# Fitting a nanobody to the ATP synthase epsilon chain

The surface covered by this nanobody is a helical face of the ATP synthase epsilon chain from Candidatus Saccharibacteria, where leucines and isoleucines lie among acidic and basic side chains.

The target sequence: MNLKLVTLGGIKLDEMVYSVTIPTIDGEISVLPSHEPLVTVARDGVITVRRTKETQEEEFFAISGGVVEIDQTGVRILVDEADHGDDIIEAETQAALERAIAARDNADDQIEREKAKQLIDRHLVRLKVADLQRHKRRR

The starting nanobody: QVQLVESGGGLVQAEGSLRLSCLVSGDDDDLLLTGWYRQAPGKQREFVARIFSDGGTGYADSVRGRFTISKDNSKKTLYLQMGSLQPEDTAVYYCRLIPYSKYWGQGTQVTVSS

Predicted complex (target, then binder):
Amino acid sequence: MNLKLVTLGGIKLDEMVYSVTIPTIDGEISVLPSHEPLVTVARDGVITVRRTKETQEEEFFAISGGVVEIDQTGVRILVDEADHGDDIIEAETQAALERAIAARDNADDQIEREKAKQLIDRHLVRLKVADLQRHKRRR
Amino acid sequence: QVQLVESGGGLVQAEGSLRLSCLVSGDDDDLLLTGWYRQAPGKQREFVARIFSDGGTGYADSVRGRFTISKDNSKKTLYLQMGSLQPEDTAVYYCRLIPYSKYWGQGTQVTVSS
């Protein structure tokens, strides 16, 4: 099936895949070929892509929420932000998480505090993807 | 409210091993990311290892392959198994619950002699 992952900055992935697992407001869903048509809301979290049925090889994306559209040809995912696992540098992401926590703890007003909380959440998802990417290589 | 008690530190010779423990008490939160940090004299506190609630782990490059983080949910205890210890590993080690960045434990001193 076709998987198209799109952000405001452009297309992150547009390829044939075997399956995709997506975090949604109603829970995590796994989409295979012939999945019934569905439109739902994506949550912040990890998208897992399998390119073939024959391998355990998985590909991970960190996303900020958006919309998932499933039809007979495939899946289209429209999100605010998406990071491919290969593009996440764990040490830099860990440092960014620590800065975001410090910013939340030192925030003077509610707007700054909420902004820092969103950064914390985003970096936690990015760290999870980095962890998954590393464990993939060790299999 | 959550409390953290570190233990297992001490004096050990180079190439030795230690196992640190962190007992977590208070409210459980399956969204917690837990980990170990350390601070050597005159240095900034640095990340050592983390473990997600689902068991996924991450390590600083300086300890990868020598240290193992683990968690026993039945005992509410976080562990750091430290092997092949070197004098550079000398520091106060802290456990931490994320996102609760305000909860630093008291720390446990690890001293590695040459």
């Amino acid at each position: 099936m076709n998987l198209k992952l799109v952000t405001l900055g452009g297309i992150k992935l547009d390829e044939m895949v075997y399956s995709v697992t997506i975090p949604t407001i109603d829970g995590e869903i796994s989409v295979l070929p012939s999945h019934e048509p569905l439109v739902t809301v994506a949550r912040d979290g990890v998208i897992t892509v399998r390119r073939t049925k024959e391998t355990q090889e998985e590909e991970f994306f960190a996303i900020s929420g958006g919309v998932v559209e499933i039809d007979q040809t495939g899946v289209r995912i429209l999100v605010d932000e998406a990071d491919h696992g290969d593009d996440i540098i764990e040490a830099e992401t860990q440092a960014a998480l620590e800065r975001a926590i410090a910013a939340r703890d030192n925030a003077d007003d509610q707007i700054e505090r909420e902004k820092a909380k969103q950064l914390i959440d985003r970096h936690l998802v990015r760290l999870k993807v980095a962890d998954l990417q590393r464990h993939k290589r060790r299999r | 409210q959550v409390q953290l008690v570190e233990s297992g530190g001490g004096l050990v010779q180079a190439e030795g091993s230690l196992r640190l423990s962190c007992l977590v008490s208070g409210d459980d939160d399956d969204l917690l990311l837990t980990g170990w940090y350390r601070q050597a004299p005159g240095k900034q506190r640095e990340f050592v290892a983390r473990i997600f609630s689902d068991g996924g782990t991450g390590y600083a490059d300086s300890v990868r392959g020598r240290f193992t983080i683990s968690k026993d949910n039945s005992k509410k205890t976080l562990y750091l198994q430290m092997g092949s210890l070197q004098p550079e590993d000398t520091a106060v080690y802290y456990c931490r619950l994320i996102p609760y960045s305000k909860y630093w434990g008291q720390g446990t001193q690890v001293t590695v002699s040459s």

All complexes here are modeled and all binding outcomes predicted, not measured. Numbering is sequential along each chain and follows no antibody scheme. Each step mutates the best design so far, called the template.

1. Is the R50M, G56I, S101T variant predicted to bind less or more avidly than the starting design? Less avidly. In the template, R50 of CDR2 forms a salt bridge with target E90, hydrogen-bonds to target Q94 and rests against target L127, while binder G56 and S101 only graze the surface. The variant cannot be placed reliably. Losing the arginine is a plausible cause, but the three mutations are not separated.

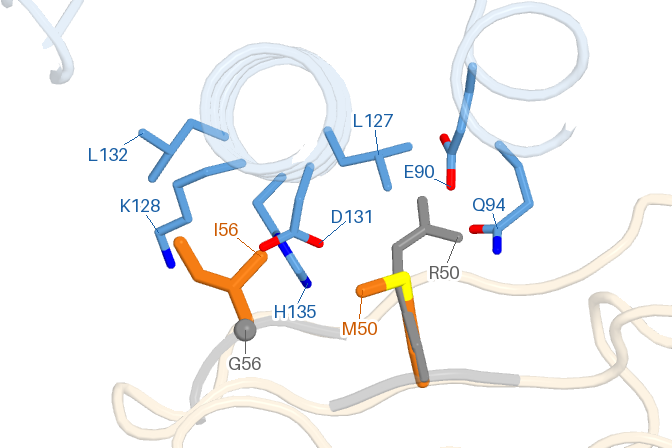
R50M and G56I on the template's pose near target E90, Q94, L127 and D131, with old side chains gray, new ones orange and target residues blue. In every panel, a dashed line is a polar contact in that particular model; only those that persist from model to model count as bonds in the text.

2. Is the R50F variant expected to bind less well than the template? Yes, less well, and its position on the target is uncertain. Phenylalanine offers bulk but cannot replace the polar bonds to target E90 and Q94, which suggests that the arginine does more than fill space.

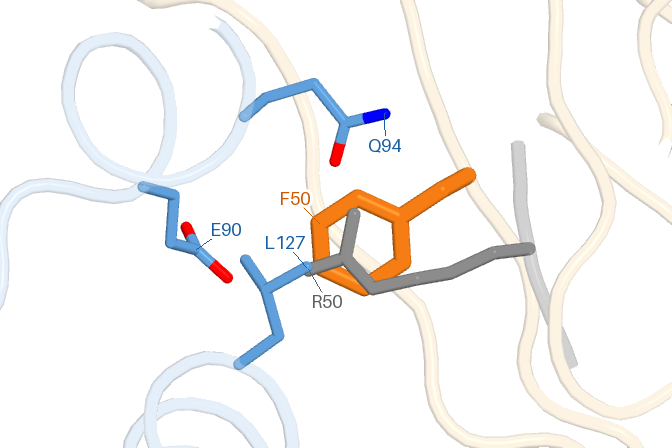
R50F with target E90, Q94 and L127.

3. Is the R50S, F52Q, S101W variant predicted to bind more strongly? No, it appears to bind more weakly. Along with the arginine, the binder gives up the CDR2 ring that lies against target L127 and K128. With no dependable model of the complex, the effect of the new CDR3 tryptophan is unknown.

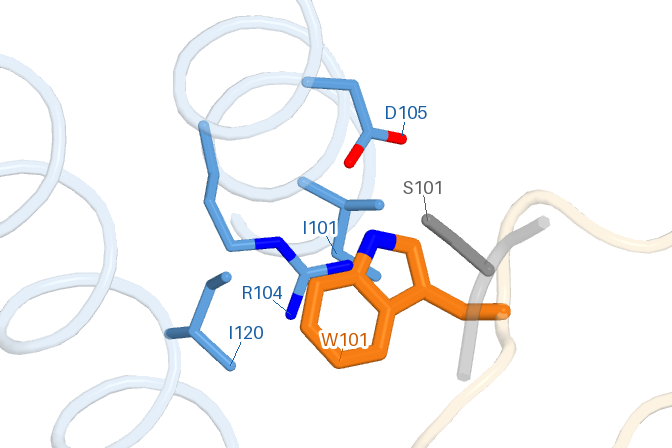
S101W on the template's pose, with target I101, R104, D105 and I120.

4. After F52I, I98T and S101D, does predicted binding go down? Yes, it goes down. Binder I98 only brushes target I101 and L124, and S101 is similarly peripheral, so the F52 ring is the most substantial contact being replaced. Isoleucine may cover that patch less well, though no trustworthy pose emerges to test the idea.

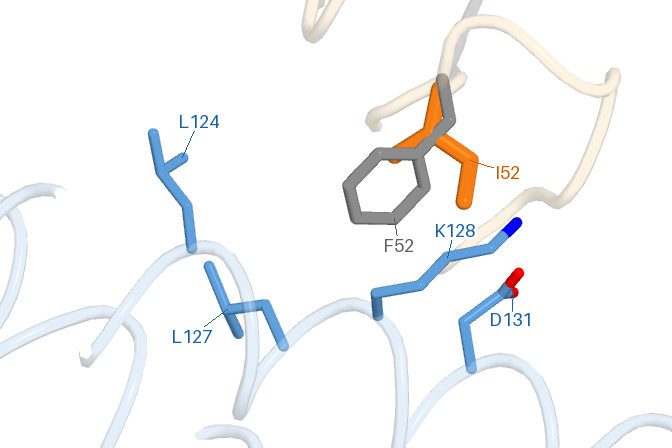
F52I on the template's pose, with target L124, L127, K128 and D131.

5. After T34M, G56V and Y100F, does the modeled nanobody bind more or less avidly? Far more avidly, it seems, and this variant becomes the template. Where glycine hardly reaches target D131, V56 in CDR2 sits against both D131 and L132. Binder M34 makes no lasting target contact, and F100 only skims target R104. Elsewhere, binder R50 gains a salt bridge to target D131, while binder R64 pairs with target E90 and leans on R134. The contacts point to valine, although this step does not isolate it.

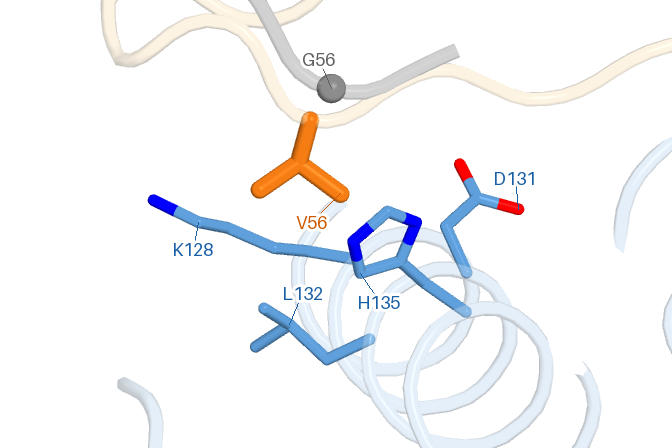
G56V with target K128, D131, L132 and H135.

6. Can you tell whether F52E gives the target a stronger predicted partner than the template? It gives a much weaker one. The ring's contacts with target L127 and K128 are gone, and the model finds no convincing arrangement. Glutamate might seem a match for the lysine, but it probably suits neither the leucine nor the nearby target D131.

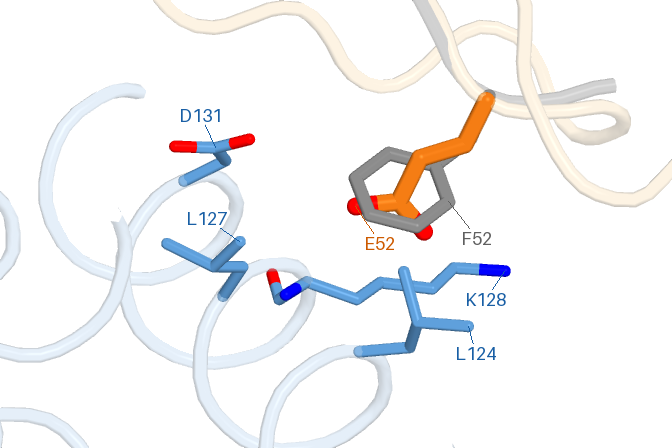
F52E on the template's pose, with target L124, L127, K128 and D131.

7. Would you expect the Y59H, I98S, S101D variant to bind less or more avidly? Far less avidly, by prediction. Binder H59 grazes target E90 as the tyrosine does, but S98 loses isoleucine's light touch on target L97 and L124. D101 gives up the hydrogen bonds that S101 makes to target R104 and D105 in this template. Binder T57 gains a backbone hydrogen bond to target H135, apparently too little to compensate.

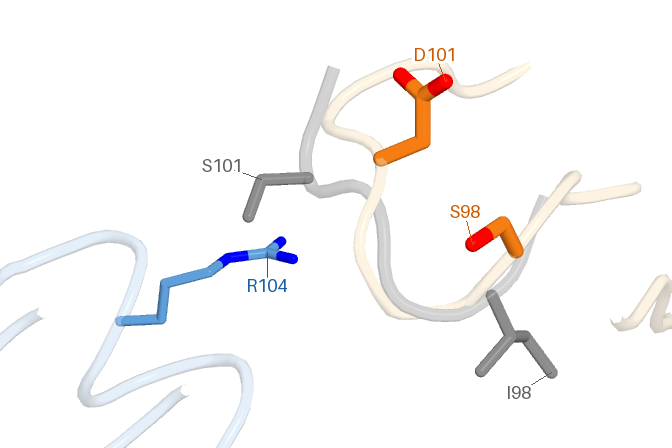
S101D and I98S with target R104, the template laid onto the variant's pose.

8. Is the F52V, D54S, Y59T variant computed to bind less well than the template? Yes, much less well. Target K128 normally meets both the ring of binder F52 and the negative charge of binder D54. Removing these partners together may explain why the variant has no clear seat on the target.

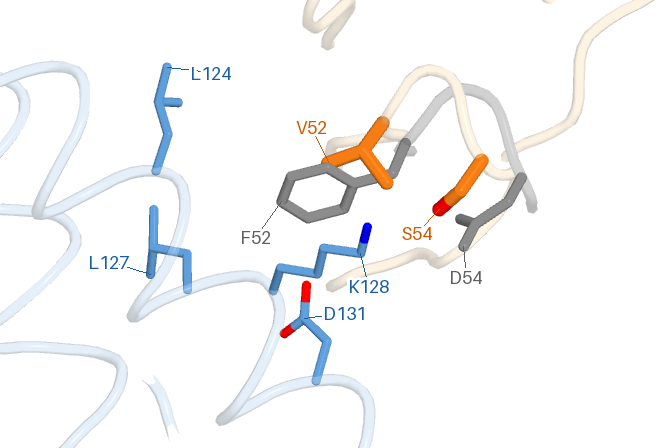
F52V and D54S with target L124, L127, K128 and D131.

9. Is the F52R, R96I, S101H variant predicted to bind more strongly? No, it appears to bind far more weakly. The mutations replace the ring beside target K128 with a like charge, remove the CDR3 salt bridge to target E98, and discard the serine that bonds to target R104 and D105. Any of these could contribute, and the new pose is too uncertain to say which.

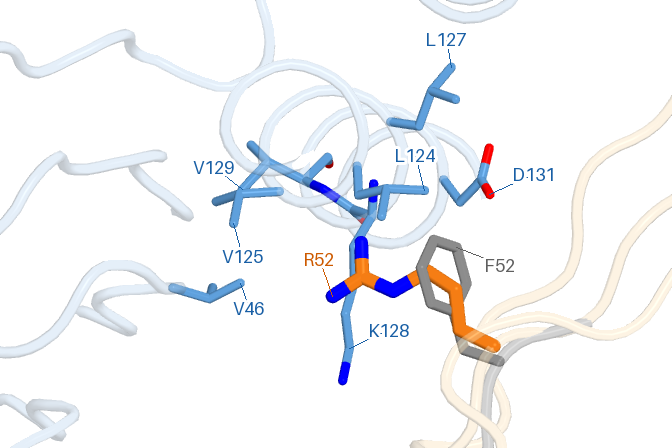
F52R on the template's pose, with target residues including L124, L127, K128 and D131.

10. After the V56S mutation, does computed binding fall? Yes, it falls sharply. Serine gives up valine's fit against target D131 and L132 and only just reaches K128. Farther away, framework residues Y37 and F47 lose their contacts with target E98 and Q94, respectively, while binder D61 meets target R134. This single mutation shows that the prediction depends on valine, whose nonpolar branch may help seat the whole nanobody.

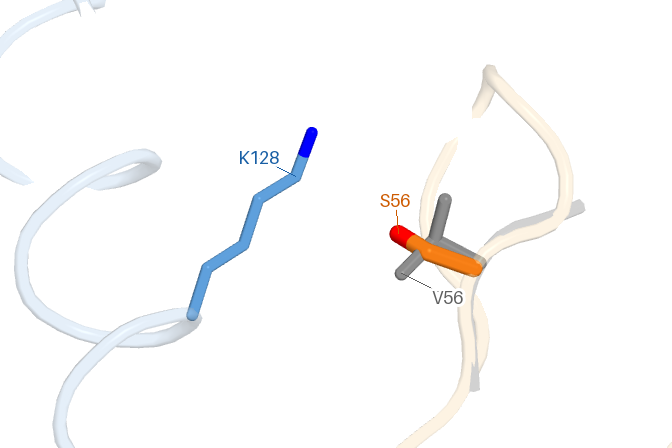
V56S with target K128, the template laid onto the variant's pose.

11. After F52W, is the nanobody expected to bind more or less avidly? More avidly, it seems, and the mutation joins the template. Tryptophan keeps the contacts with target L127 and K128, extends to L124 and D131, and hydrogen-bonds to D131. A broader ring with an NH donor appears to suit this partly oily, partly charged patch, even though binder S101 loses its hydrogen bond to target R104.

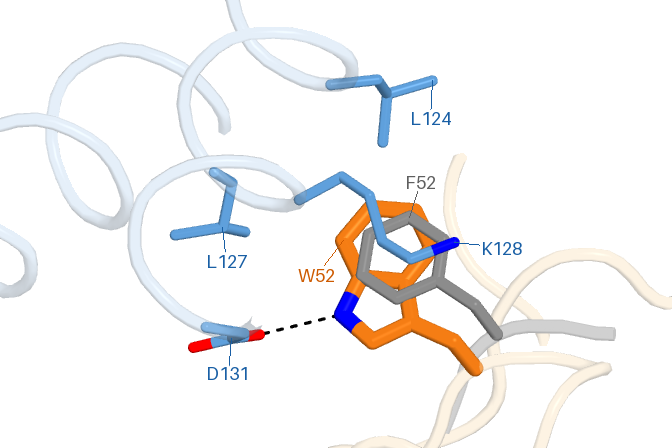
F52W with target L124, L127, K128 and D131.

12. Do W52Q, D54N and F100R give the target a stronger predicted partner? No, a far weaker one. Glutamine lacks tryptophan's broad face, and asparagine cannot keep the salt bridge to target K128. Binder R100 also brings positive charge to a position near target R104. These are inferences from the template, since the variant's placement is unresolved.

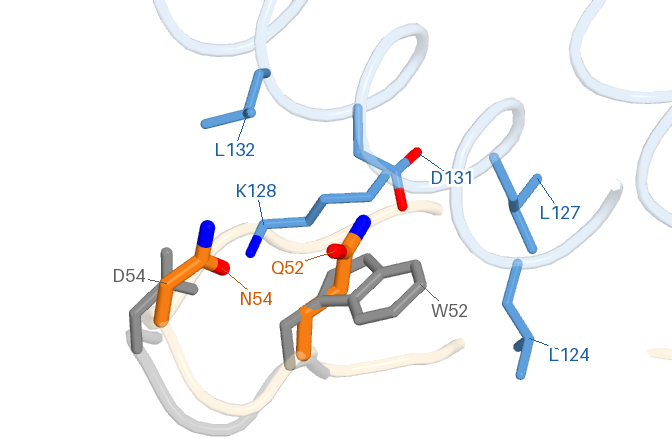
W52Q and D54N on the template's pose, with target L124, L127, K128, D131 and L132.

13. Would you say the Y59T variant binds less or more avidly in the model? About equally avidly, so the template stays. Either side chain makes only glancing contact with target E90. Binder R64 loses its salt bridge to that glutamate, which suggests that this pairing contributes little.

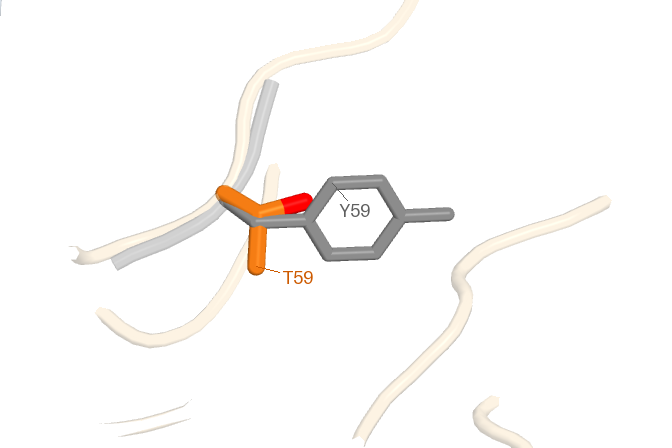
Y59T, with no target residue near enough to be drawn.

14. Is the R50Y variant predicted to bind less well than the template? Yes, far less well. Here the arginine forms salt bridges with target E90 and D131 and a hydrogen bond with Q94. Tyrosine yields no reliable complex, probably because its hydroxyl cannot stand in for a positive charge between acidic residues.

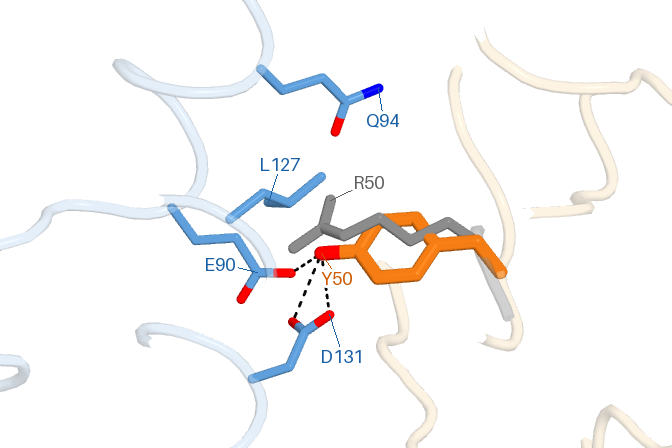
R50Y with target E90, Q94, L127 and D131.

15. Is the T57S, Y59F, S101D variant predicted to bind more strongly? No, it appears comparable, and the template is kept. Binder positions 57 and 59 still only brush target D131 and E90, respectively. D101 loses serine's hydrogen bond to target D105 but stays close by. This tolerance hints that S101D alone does not explain step 7, although the templates differ.

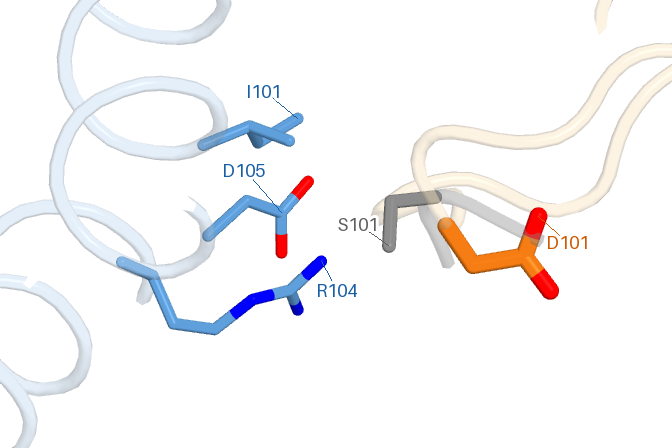
S101D with target I101, R104 and D105.

The best design overall carries T34M, G56V and Y100F from step 5 and F52W from step 11, and it is predicted to bind far better than the start.

Its sequence: QVQLVESGGGLVQAEGSLRLSCLVSGDDDDLLLMGWYRQAPGKQREFVARIWSDGVTGYADSVRGRFTISKDNSKKTLYLQMGSLQPEDTAVYYCRLIPFSKYWGQGTQVTVSS

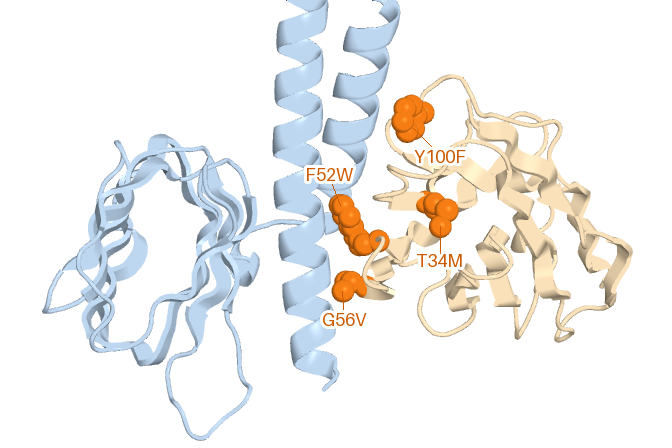
The final complex, with the target pale blue, the binder pale orange and the side chains that differ from the start as orange spheres.

Against this target, the predictions favor an interface built around CDR2. Binder position 50 wants arginine's long, positive side chain to reach target E90, Q94 and D131. Position 52 wants an aromatic ring over target L127 and K128, with tryptophan the best of those tried. Position 56 does best with nonpolar valine against target D131 and L132.

The favored design also keeps the salt bridges from binder D54 to target K128 and from binder R96 to target E98. Framework Y37 and F47 cover target E98 and Q94, and binder P99 lies against target I101, I120 and L124. None of these binder residues is tested alone. Positions 57 and 59 appear to tolerate some substitutions, as does 101 in one combination. The predictions argue against neutral residues at 50, charged or other nonaromatic residues at 52, and a small polar residue at 56.